The target is a VOC family protein from Syntrophomonadaceae.

Target sequence: MRIHHVGICVPDVEKALDFYTRVLGFRQEETINIGGVNYYFVGDGNISIEIEPSHAPGSNSHDNGIGHIALAVDDLEVLAERLRQEKITFLVPPSQFRPDRKIAFIEDPQGIRLQLIQFLE

Starting binder: SMAERIVEKARELSRFSRYLTREERRVLESIMREFRGASPEELDELLDRFMRVVRRLEGRDISGMSPEQQRRFREILRDVKEYISMLV

In silico complex, binder last:
């Protein structure tokens, strides 16, 4: 298990991409496009920052700012069973919505949002 | 399940049919009909189409709705964006 990325929600993903790459020197990595919306990953080869658009205009909630931490896991179903035994809330139970990965999304006991990702061959 | 939540949001949006184009309604109907049984590749395409509808609706003139309906409509759009972001 390792930290894969920190997700941030920002009003302008292109402005954020310019800041993190040009000003801070991170490299642009994967980009995921859903319906014309870009989710940019930037990083140094170890831990990435996922830059995604705000969910609601002018919000100061989980819709804007540091939204989640993502963990790369070896066996999502095994971890999920353990988390269910600990009565952890699943926002997204183990699911596959893209061919190359399985994901889950949880809240820890204090409301911190965690994504769990099992990358597939 | 998240599939049930996505389908529920599509159904909730469909109730605002007077503010939807025919194309937008067809996309929501596809989500409601196809999402639960789709392969990962098909789900990716369905989410792509759903997000395109959401983006169009974010710019839609909804001033003809009551304040309560406007809040509900915006809340549904926010929820879909949040759910899709959890999947990436």
């Amino acid at each position: 298990m390792r930290i894969h990325h920190v997700g941030i929600c920002v009003p302008d993903v292109e402005k954020a991409l310019d800041f993190y790459t040009r000003v801070l020197g991170f490299r642009q990595e994967e980009t995921i496009n859903i319906g014309g919306v870009n989710y940019y990953f930037v990083g140094d080869g170890n831990i990435s920052i996922e830059i995604e658009p705000s969910h609601a205009p002018g919000s100061n909630s989980h819709d804007n700012g540091i939204g989640h931490i993502a963990l790369a896991v070896d066996d999502l179903e095994v971890l999920a069973e353990r988390l269910r035994q600990e009565k952890i809330t699943f926002l997204v139970p183990p699911s596959q919505f893209r061919p190359d990965r399985k994901i889950a999304f949880i809240e820890d006991p204090q409301g911190i949002r965690l994504q769990l990702i099992q990358f597939l061959e | 399940s998240m599939a049930e939540r996505i389908v529920e949001k599509a159904r909730e949006l469909s109730r605002f049919s007077r503010y939807l184009t025919r194309e937008e309604r067809r996309v929501l109907e596809s989500i409601m009909r196809e999402f639960r049984g789709a392969s990962p590749e098909e789900l990716d395409e369905l989410l792509d189409r759903f997000m395109r509808v959401v983006r169009r609706l974010e710019g839609r003139d909804i001033s003809g709705m009551s304040p309560e309906q406007q809040r509900r409509f915006r809340e549904i759009l926010r929820d879909v964006k949040e759910y899709i972001s959890m999947l990436v």

None of these binders has been made or tested, and every structure and outcome is a computed prediction.

## Candidate 1: L47F

Binder Leu47, in helix 3, only grazes target Ile34 and Phe97. Would the L47F variant hurt the binder's grip?

No, predicted binding holds steady, and the starting design remains the incumbent. The new ring rests against Phe97, and binder Pro40 gains contact with target Pro99, but neither brings an advantage.

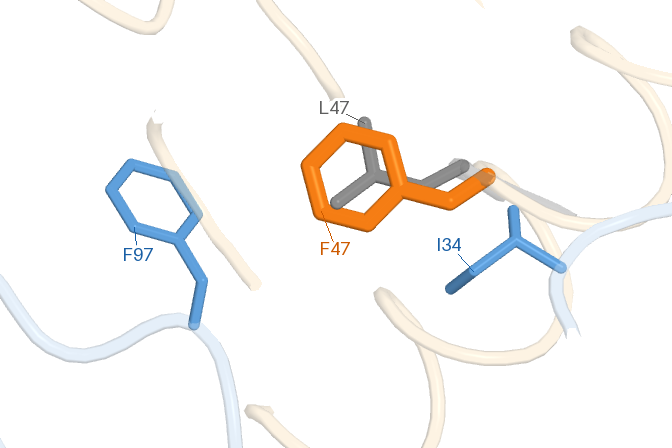
L47F beside target Ile34 and Phe97, with the old side chain gray, the new one orange and target residues blue. Here and below, any dashes link polar atoms that lie close in one sampled model; the text counts only contacts that most of the models share.

## Candidate 2: L43V

Binder Leu43, in helix 3, lies against target Phe97. Would L43V hurt how this binder sticks?

No real effect is predicted, so the incumbent stays. Valine still reaches Phe97, suggesting that a shorter hydrophobic side chain suffices.

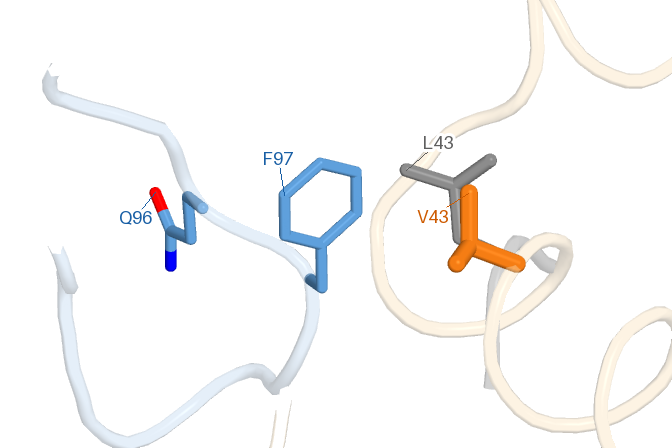
L43V with target Gln96 and Phe97.

## Candidate 3: L46Q

Binder Leu46, also in helix 3, has no lasting target contact. Does L46Q compromise binding?

No, modelled binding is intact, and the incumbent stands. Glutamine also stays clear of the target, which probably explains why its polarity matters little.

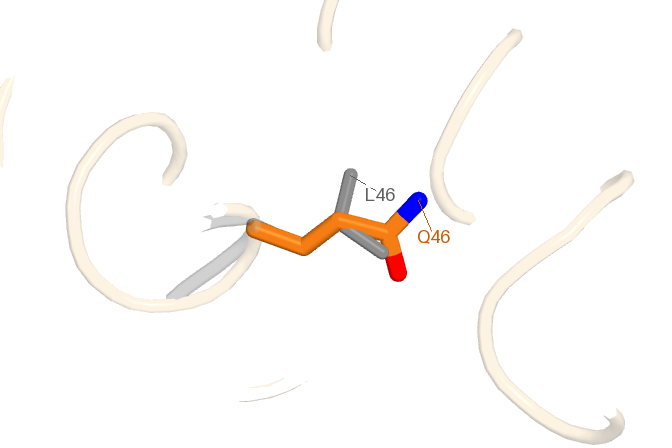
L46Q, with no target residue close enough to draw.

## Candidate 4: D48T

Binder Asp48, in helix 3, hydrogen-bonds to the backbone of target Gly35. Would the D48T variant loosen the grip?

Yes, predicted binding weakens, and the mutation is dropped. Threonine touches Gly35 without the hydrogen bond. That loss need not be the cause: a side chain branched so near its backbone may sit poorly in a helix pressed against this loop.

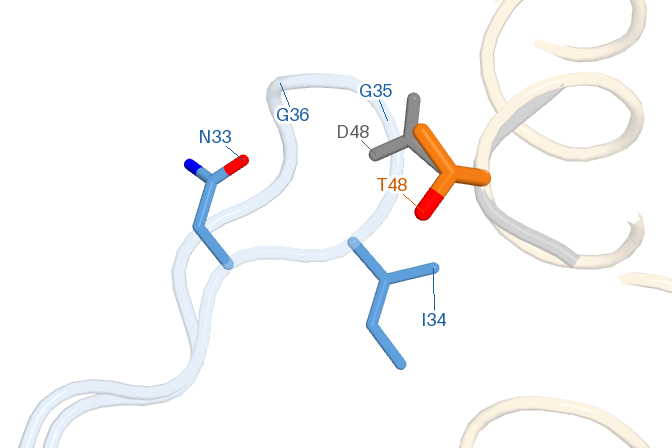
D48T with target Asn33, Ile34, Gly35 and Gly36.

## Candidate 5: L47Y

Binder Leu47 brushes target Ile34 and Phe97. Would L47Y make the binder stick less well?

No, the prediction hardly moves, and the incumbent stays. Tyrosine meets Phe97 and binder Pro40 reaches target Pro99. However, binder Phe35 loses Phe97, while binder Met86 and Leu87 lose target Val92, so gains and losses may cancel.

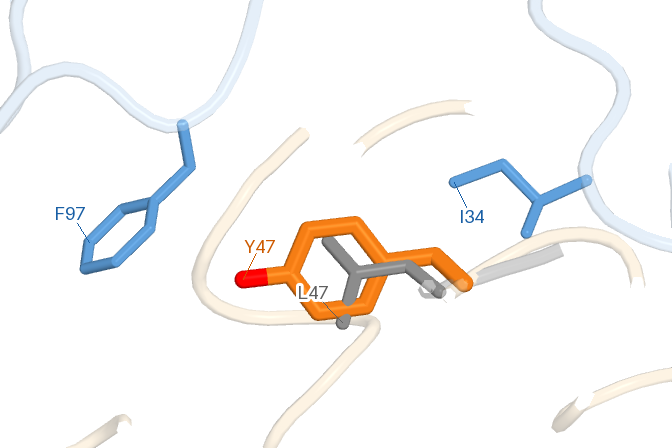
L47Y with target Ile34 and Phe97.

## Candidate 6: M51L

Binder Met51, in helix 3, covers target Ile34, Gly35 and Val37. Does M51L compromise binding?

Yes, computed binding suffers, and methionine stays. Leucine keeps Ile34 and Val37 but misses Gly35, and binder Asp48 gains Ile34 as binder Val88 loses it. Flexible, unbranched methionine probably follows this hydrophobic surface more closely.

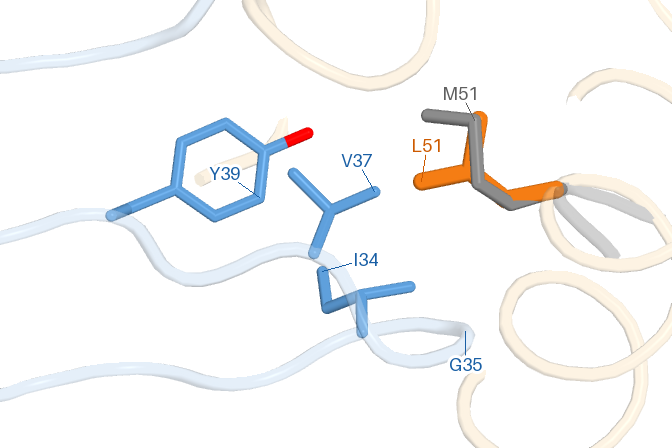
M51L with target Ile34, Gly35, Val37 and Tyr39.

## Candidate 7: E58I

Binder Glu58, in helix 3, makes no consistent target contact. Would the E58I variant hurt the grip?

No, binding is expected to hold, leaving the incumbent in place. Isoleucine finds no partner either, and binder Lys81 loses its hydrogen bond to the backbone of target Ser54 at no evident cost.

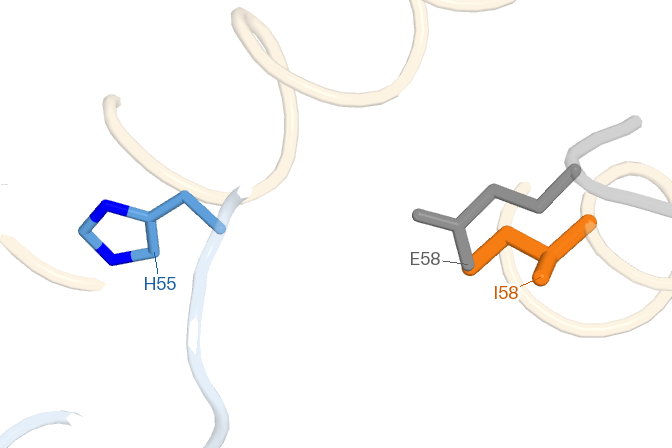
E58I near target His55.

## Candidate 8: M86N

Binder Met86, in helix 4, touches target Leu91, Val92 and Phe105, and its backbone hydrogen-bonds to target Gln115. Would M86N hurt how the binder sticks?

No real change is predicted, and methionine is retained. Asparagine keeps Phe105 and the backbone bond but gives up Leu91 and Val92, while binder Ser85 settles against target Tyr39. A long hydrophobic side chain seems dispensable here.

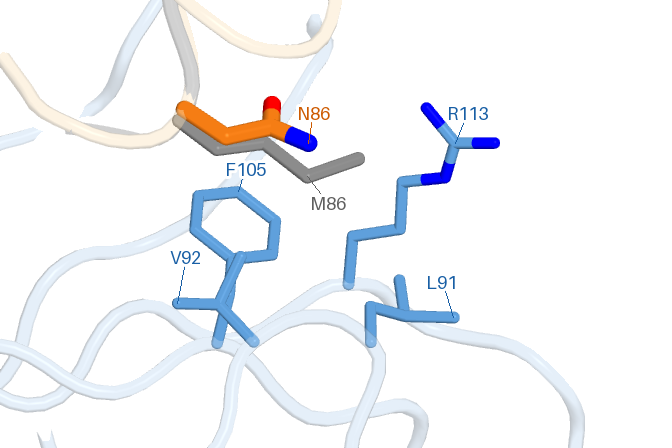
M86N with target Leu91, Val92, Phe105 and Arg113.

## Candidate 9: S17D

Binder Ser17 sits in a loop with no regular target contact. Does S17D compromise binding?

No, predicted binding is intact, and the incumbent stands. Aspartate is likewise out of contact, so its charge probably has little to act on.

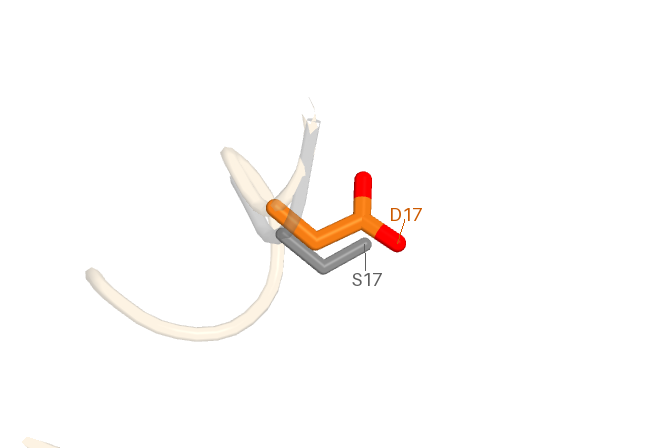
S17D, with no target residue near enough to show.

## Candidate 10: L47S

Binder Leu47 lightly touches target Ile34 and Phe97. Would the L47S variant weaken the grip?

No, modelled binding holds steady, and leucine stays. Serine only grazes Ile34. Binder Val88 trades Ile34 for target Phe41, and binder Leu87 loses target Val92. With both rings and serine tolerated, position 47 appears to contribute little.

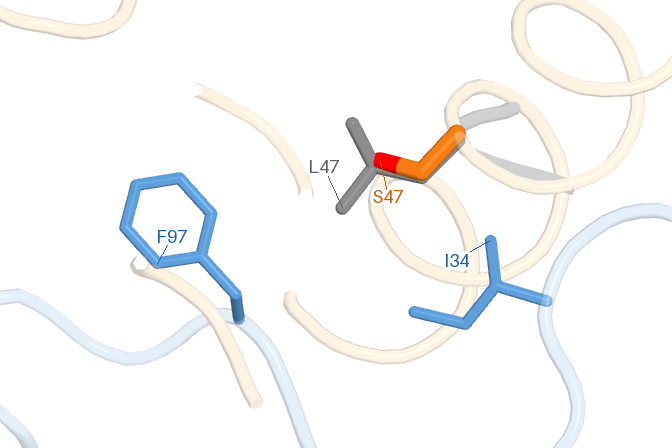
L47S with target Ile34 and Phe97.

## Candidate 11: I84Y

Binder Ile84, in helix 4, rests on target Ile34. Would I84Y hurt how the binder sticks?

Yes, it is predicted to hurt, and is set aside. Tyrosine still touches Ile34, but binder Met51 loses target Val37, and binder Arg55 and Lys81 lose hydrogen bonds to the backbones of target Gly35 and Ser54, respectively. The ring may be too bulky for this spot.

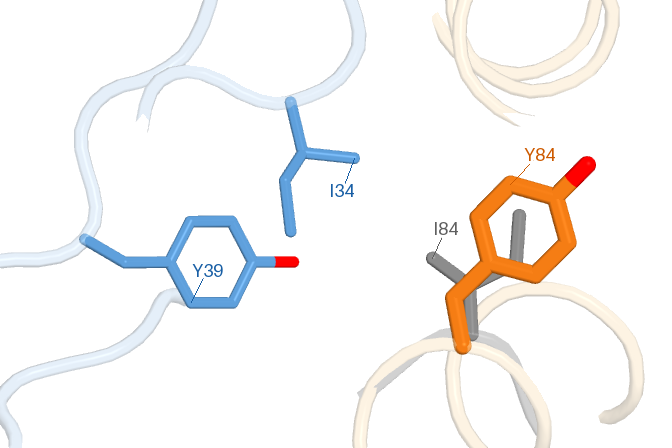
I84Y with target Ile34 and Tyr39.

## Candidate 12: K81R

Binder Lys81, in helix 4, leans on target His55 and hydrogen-bonds to the backbones of target Ser54 and His55. Does K81R compromise binding?

It doesn't; it strengthens predicted binding, and this candidate becomes the incumbent. Arginine lies against His55 and target Pro57, and binder Glu58 now touches Pro57 too. The lysine's hydrogen bonds disappear, as does that between binder Ser85 and His55. Arginine's broad, flat tip may cover this loop well enough to outweigh them.

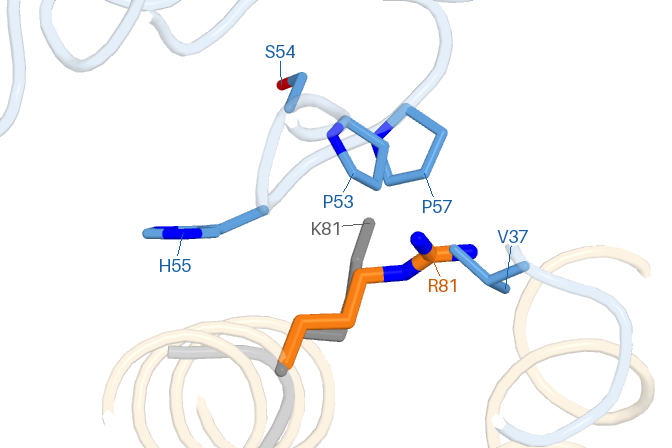
K81R with target Val37, Pro53, Ser54, His55 and Pro57.

## Candidate 13: D48G

In the K81R incumbent, binder Asp48 still hydrogen-bonds to the backbone of target Gly35. Would the D48G variant hurt the grip?

No, predicted binding is level, so aspartate stays. Glycine merely skims target Ile34 and Gly35, while binder Arg5 gains a hydrogen bond to the backbone of target Leu91. The aspartate's bond looks dispensable, at least alongside Arg81, which points to shape as threonine's problem.

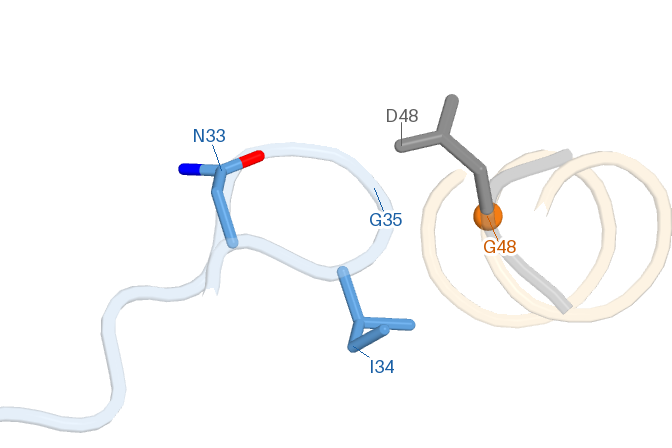
D48G with target Asn33, Ile34 and Gly35.

## Candidate 14: R81S

Binder Arg81 lies across target His55 and Pro57. Would R81S make the binder stick less well?

Yes, weaker binding is predicted, and arginine is kept. Serine hydrogen-bonds to His55 but covers neither residue. Binder Leu47 gains target Phe97, while binder Pro40 loses target Arg98 and binder Arg55 loses its packing with target Gly36. As with lysine, coverage seems to matter more than hydrogen bonding.

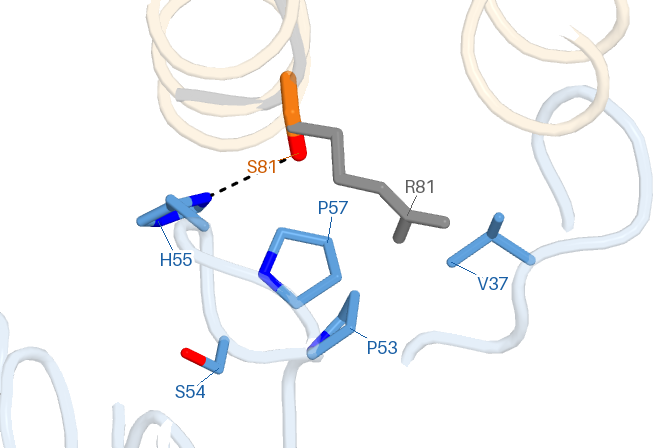
R81S with target Val37, Pro53, Ser54, His55 and Pro57.

## Candidate 15: E58R

Binder Glu58 now touches target Pro57. Does E58R compromise binding?

Yes, computed binding is compromised, and glutamate stays. The new arginine only brushes target Ser54. Binder Arg81 leaves His55 and Pro57 for target Pro53 and a hydrogen bond to the Ser54 backbone, and binder Pro40 loses target Arg98. Uncharged isoleucine was tolerated alongside Lys81, so repulsion between the arginines is a plausible cause.

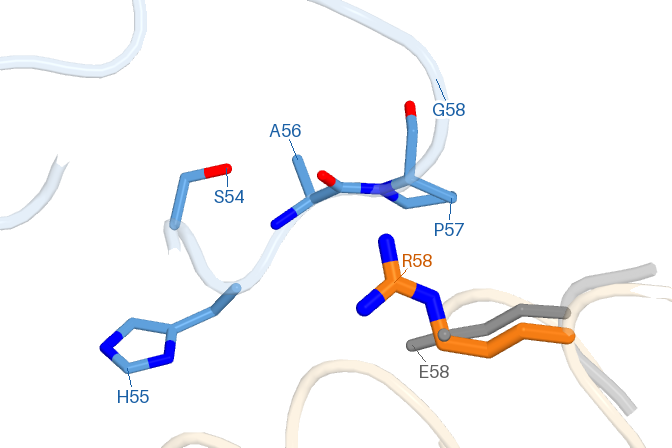
E58R with target Ser54, His55, Ala56, Pro57 and Gly58.

## Candidate 16: R5E

Binder Arg5, in helix 1, makes glancing contact with target Leu91. Would the R5E variant hurt the grip?

No, binding is expected to hold, and the incumbent stands. Glutamate has no stable target contact; binder Val88 gains target Phe41 and binder Pro40 loses target Arg98. The position is probably too peripheral for charge reversal to matter.

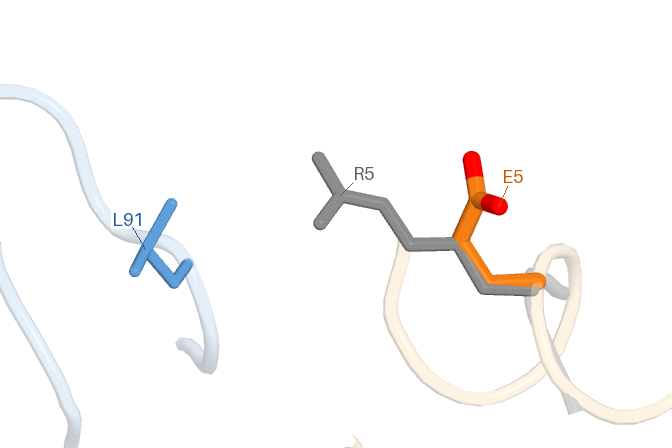
R5E near target Leu91.

## Candidate 17: I84Y with Arg81

Binder Ile84 still rests on target Ile34. Would I84Y hurt how the K81R incumbent sticks?

Yes, it is again predicted to hurt, and isoleucine stays. Tyrosine keeps Ile34, but binder Ser85 loses its hydrogen bond to target Tyr39, and binder Leu87 loses target Val92. Gains by binder Arg5, Leu47 and Arg55 do not compensate. Different contacts suffer this time, consistent with a bulky ring unsettling the fit.

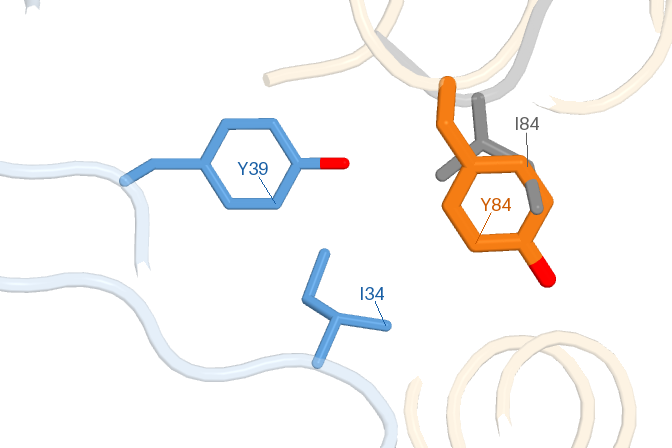
I84Y in the Arg81 binder, with target Ile34 and Tyr39.

## Candidate 18: L87T

Binder Leu87, at the end of helix 4, touches target Val92 and Phe97. Does L87T compromise binding?

It doesn't; predicted binding improves, and this candidate becomes the incumbent. Threonine keeps Phe97 but releases Val92, and the backbone of binder Met86 loses its bond to target Gln115. Binder Leu47 gains Phe97, binder Val88 gains target Phe41, and binder Arg5 hydrogen-bonds to the backbone of target Leu91. A smaller side chain may let its neighbours settle, though these gains also appeared in candidates that did not improve, so they do not fully explain the result.

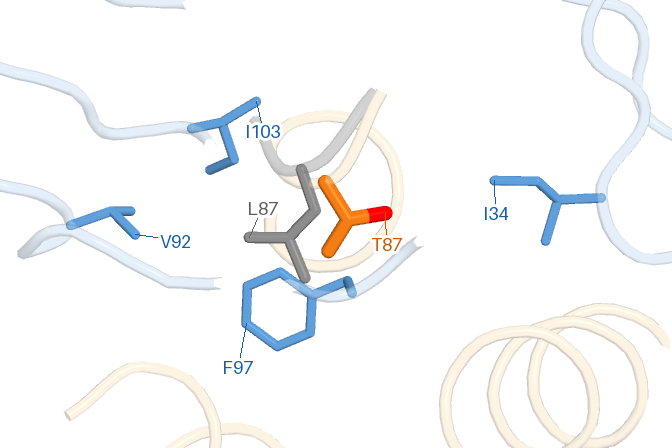
L87T with target Ile34, Val92, Phe97 and Ile103.

## What the target favors

The best design is K81R+L87T, which is predicted to bind far better than the start, with a confidently modelled interface.

Final binder: SMAERIVEKARELSRFSRYLTREERRVLESIMREFRGASPEELDELLDRFMRVVRRLEGRDISGMSPEQQRRFREILRDVREYISMTV

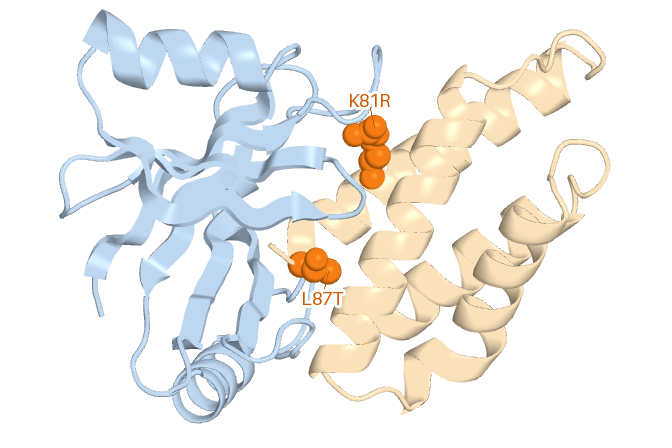
The final complex, with the target pale blue, the binder pale orange and the K81R+L87T side chains as orange spheres.

Binder helices 3 and 4 carry most of the interface. Against the target's Ile34–Val37 stretch, the predictions favor flexible methionine at binder position 51 and compact, hydrophobic isoleucine at 84. Against the His55 loop, they favor arginine at 81, with glutamate retained at 58. Around target Phe97, modest side chains suffice: threonine beats leucine at 87, valine serves at 43, and rings at 47 add nothing.

The final model also has salt bridges from binder Asp44 to target Arg98 and from binder Glu82 to target Arg113. Binder Arg55 and Ser85 hydrogen-bond to target Gly35 and Tyr39, respectively, and binder Val88 nestles among target Ile32, Tyr39 and Phe41. No candidate mutated these positions, so their importance is untested.

Binder positions 5, 17, 46 and 86 tolerate the polar replacements tried. The predictions argue against threonine at 48, leucine at 51, tyrosine at 84, shortening 81 to serine, and placing arginine at 58 alongside Arg81.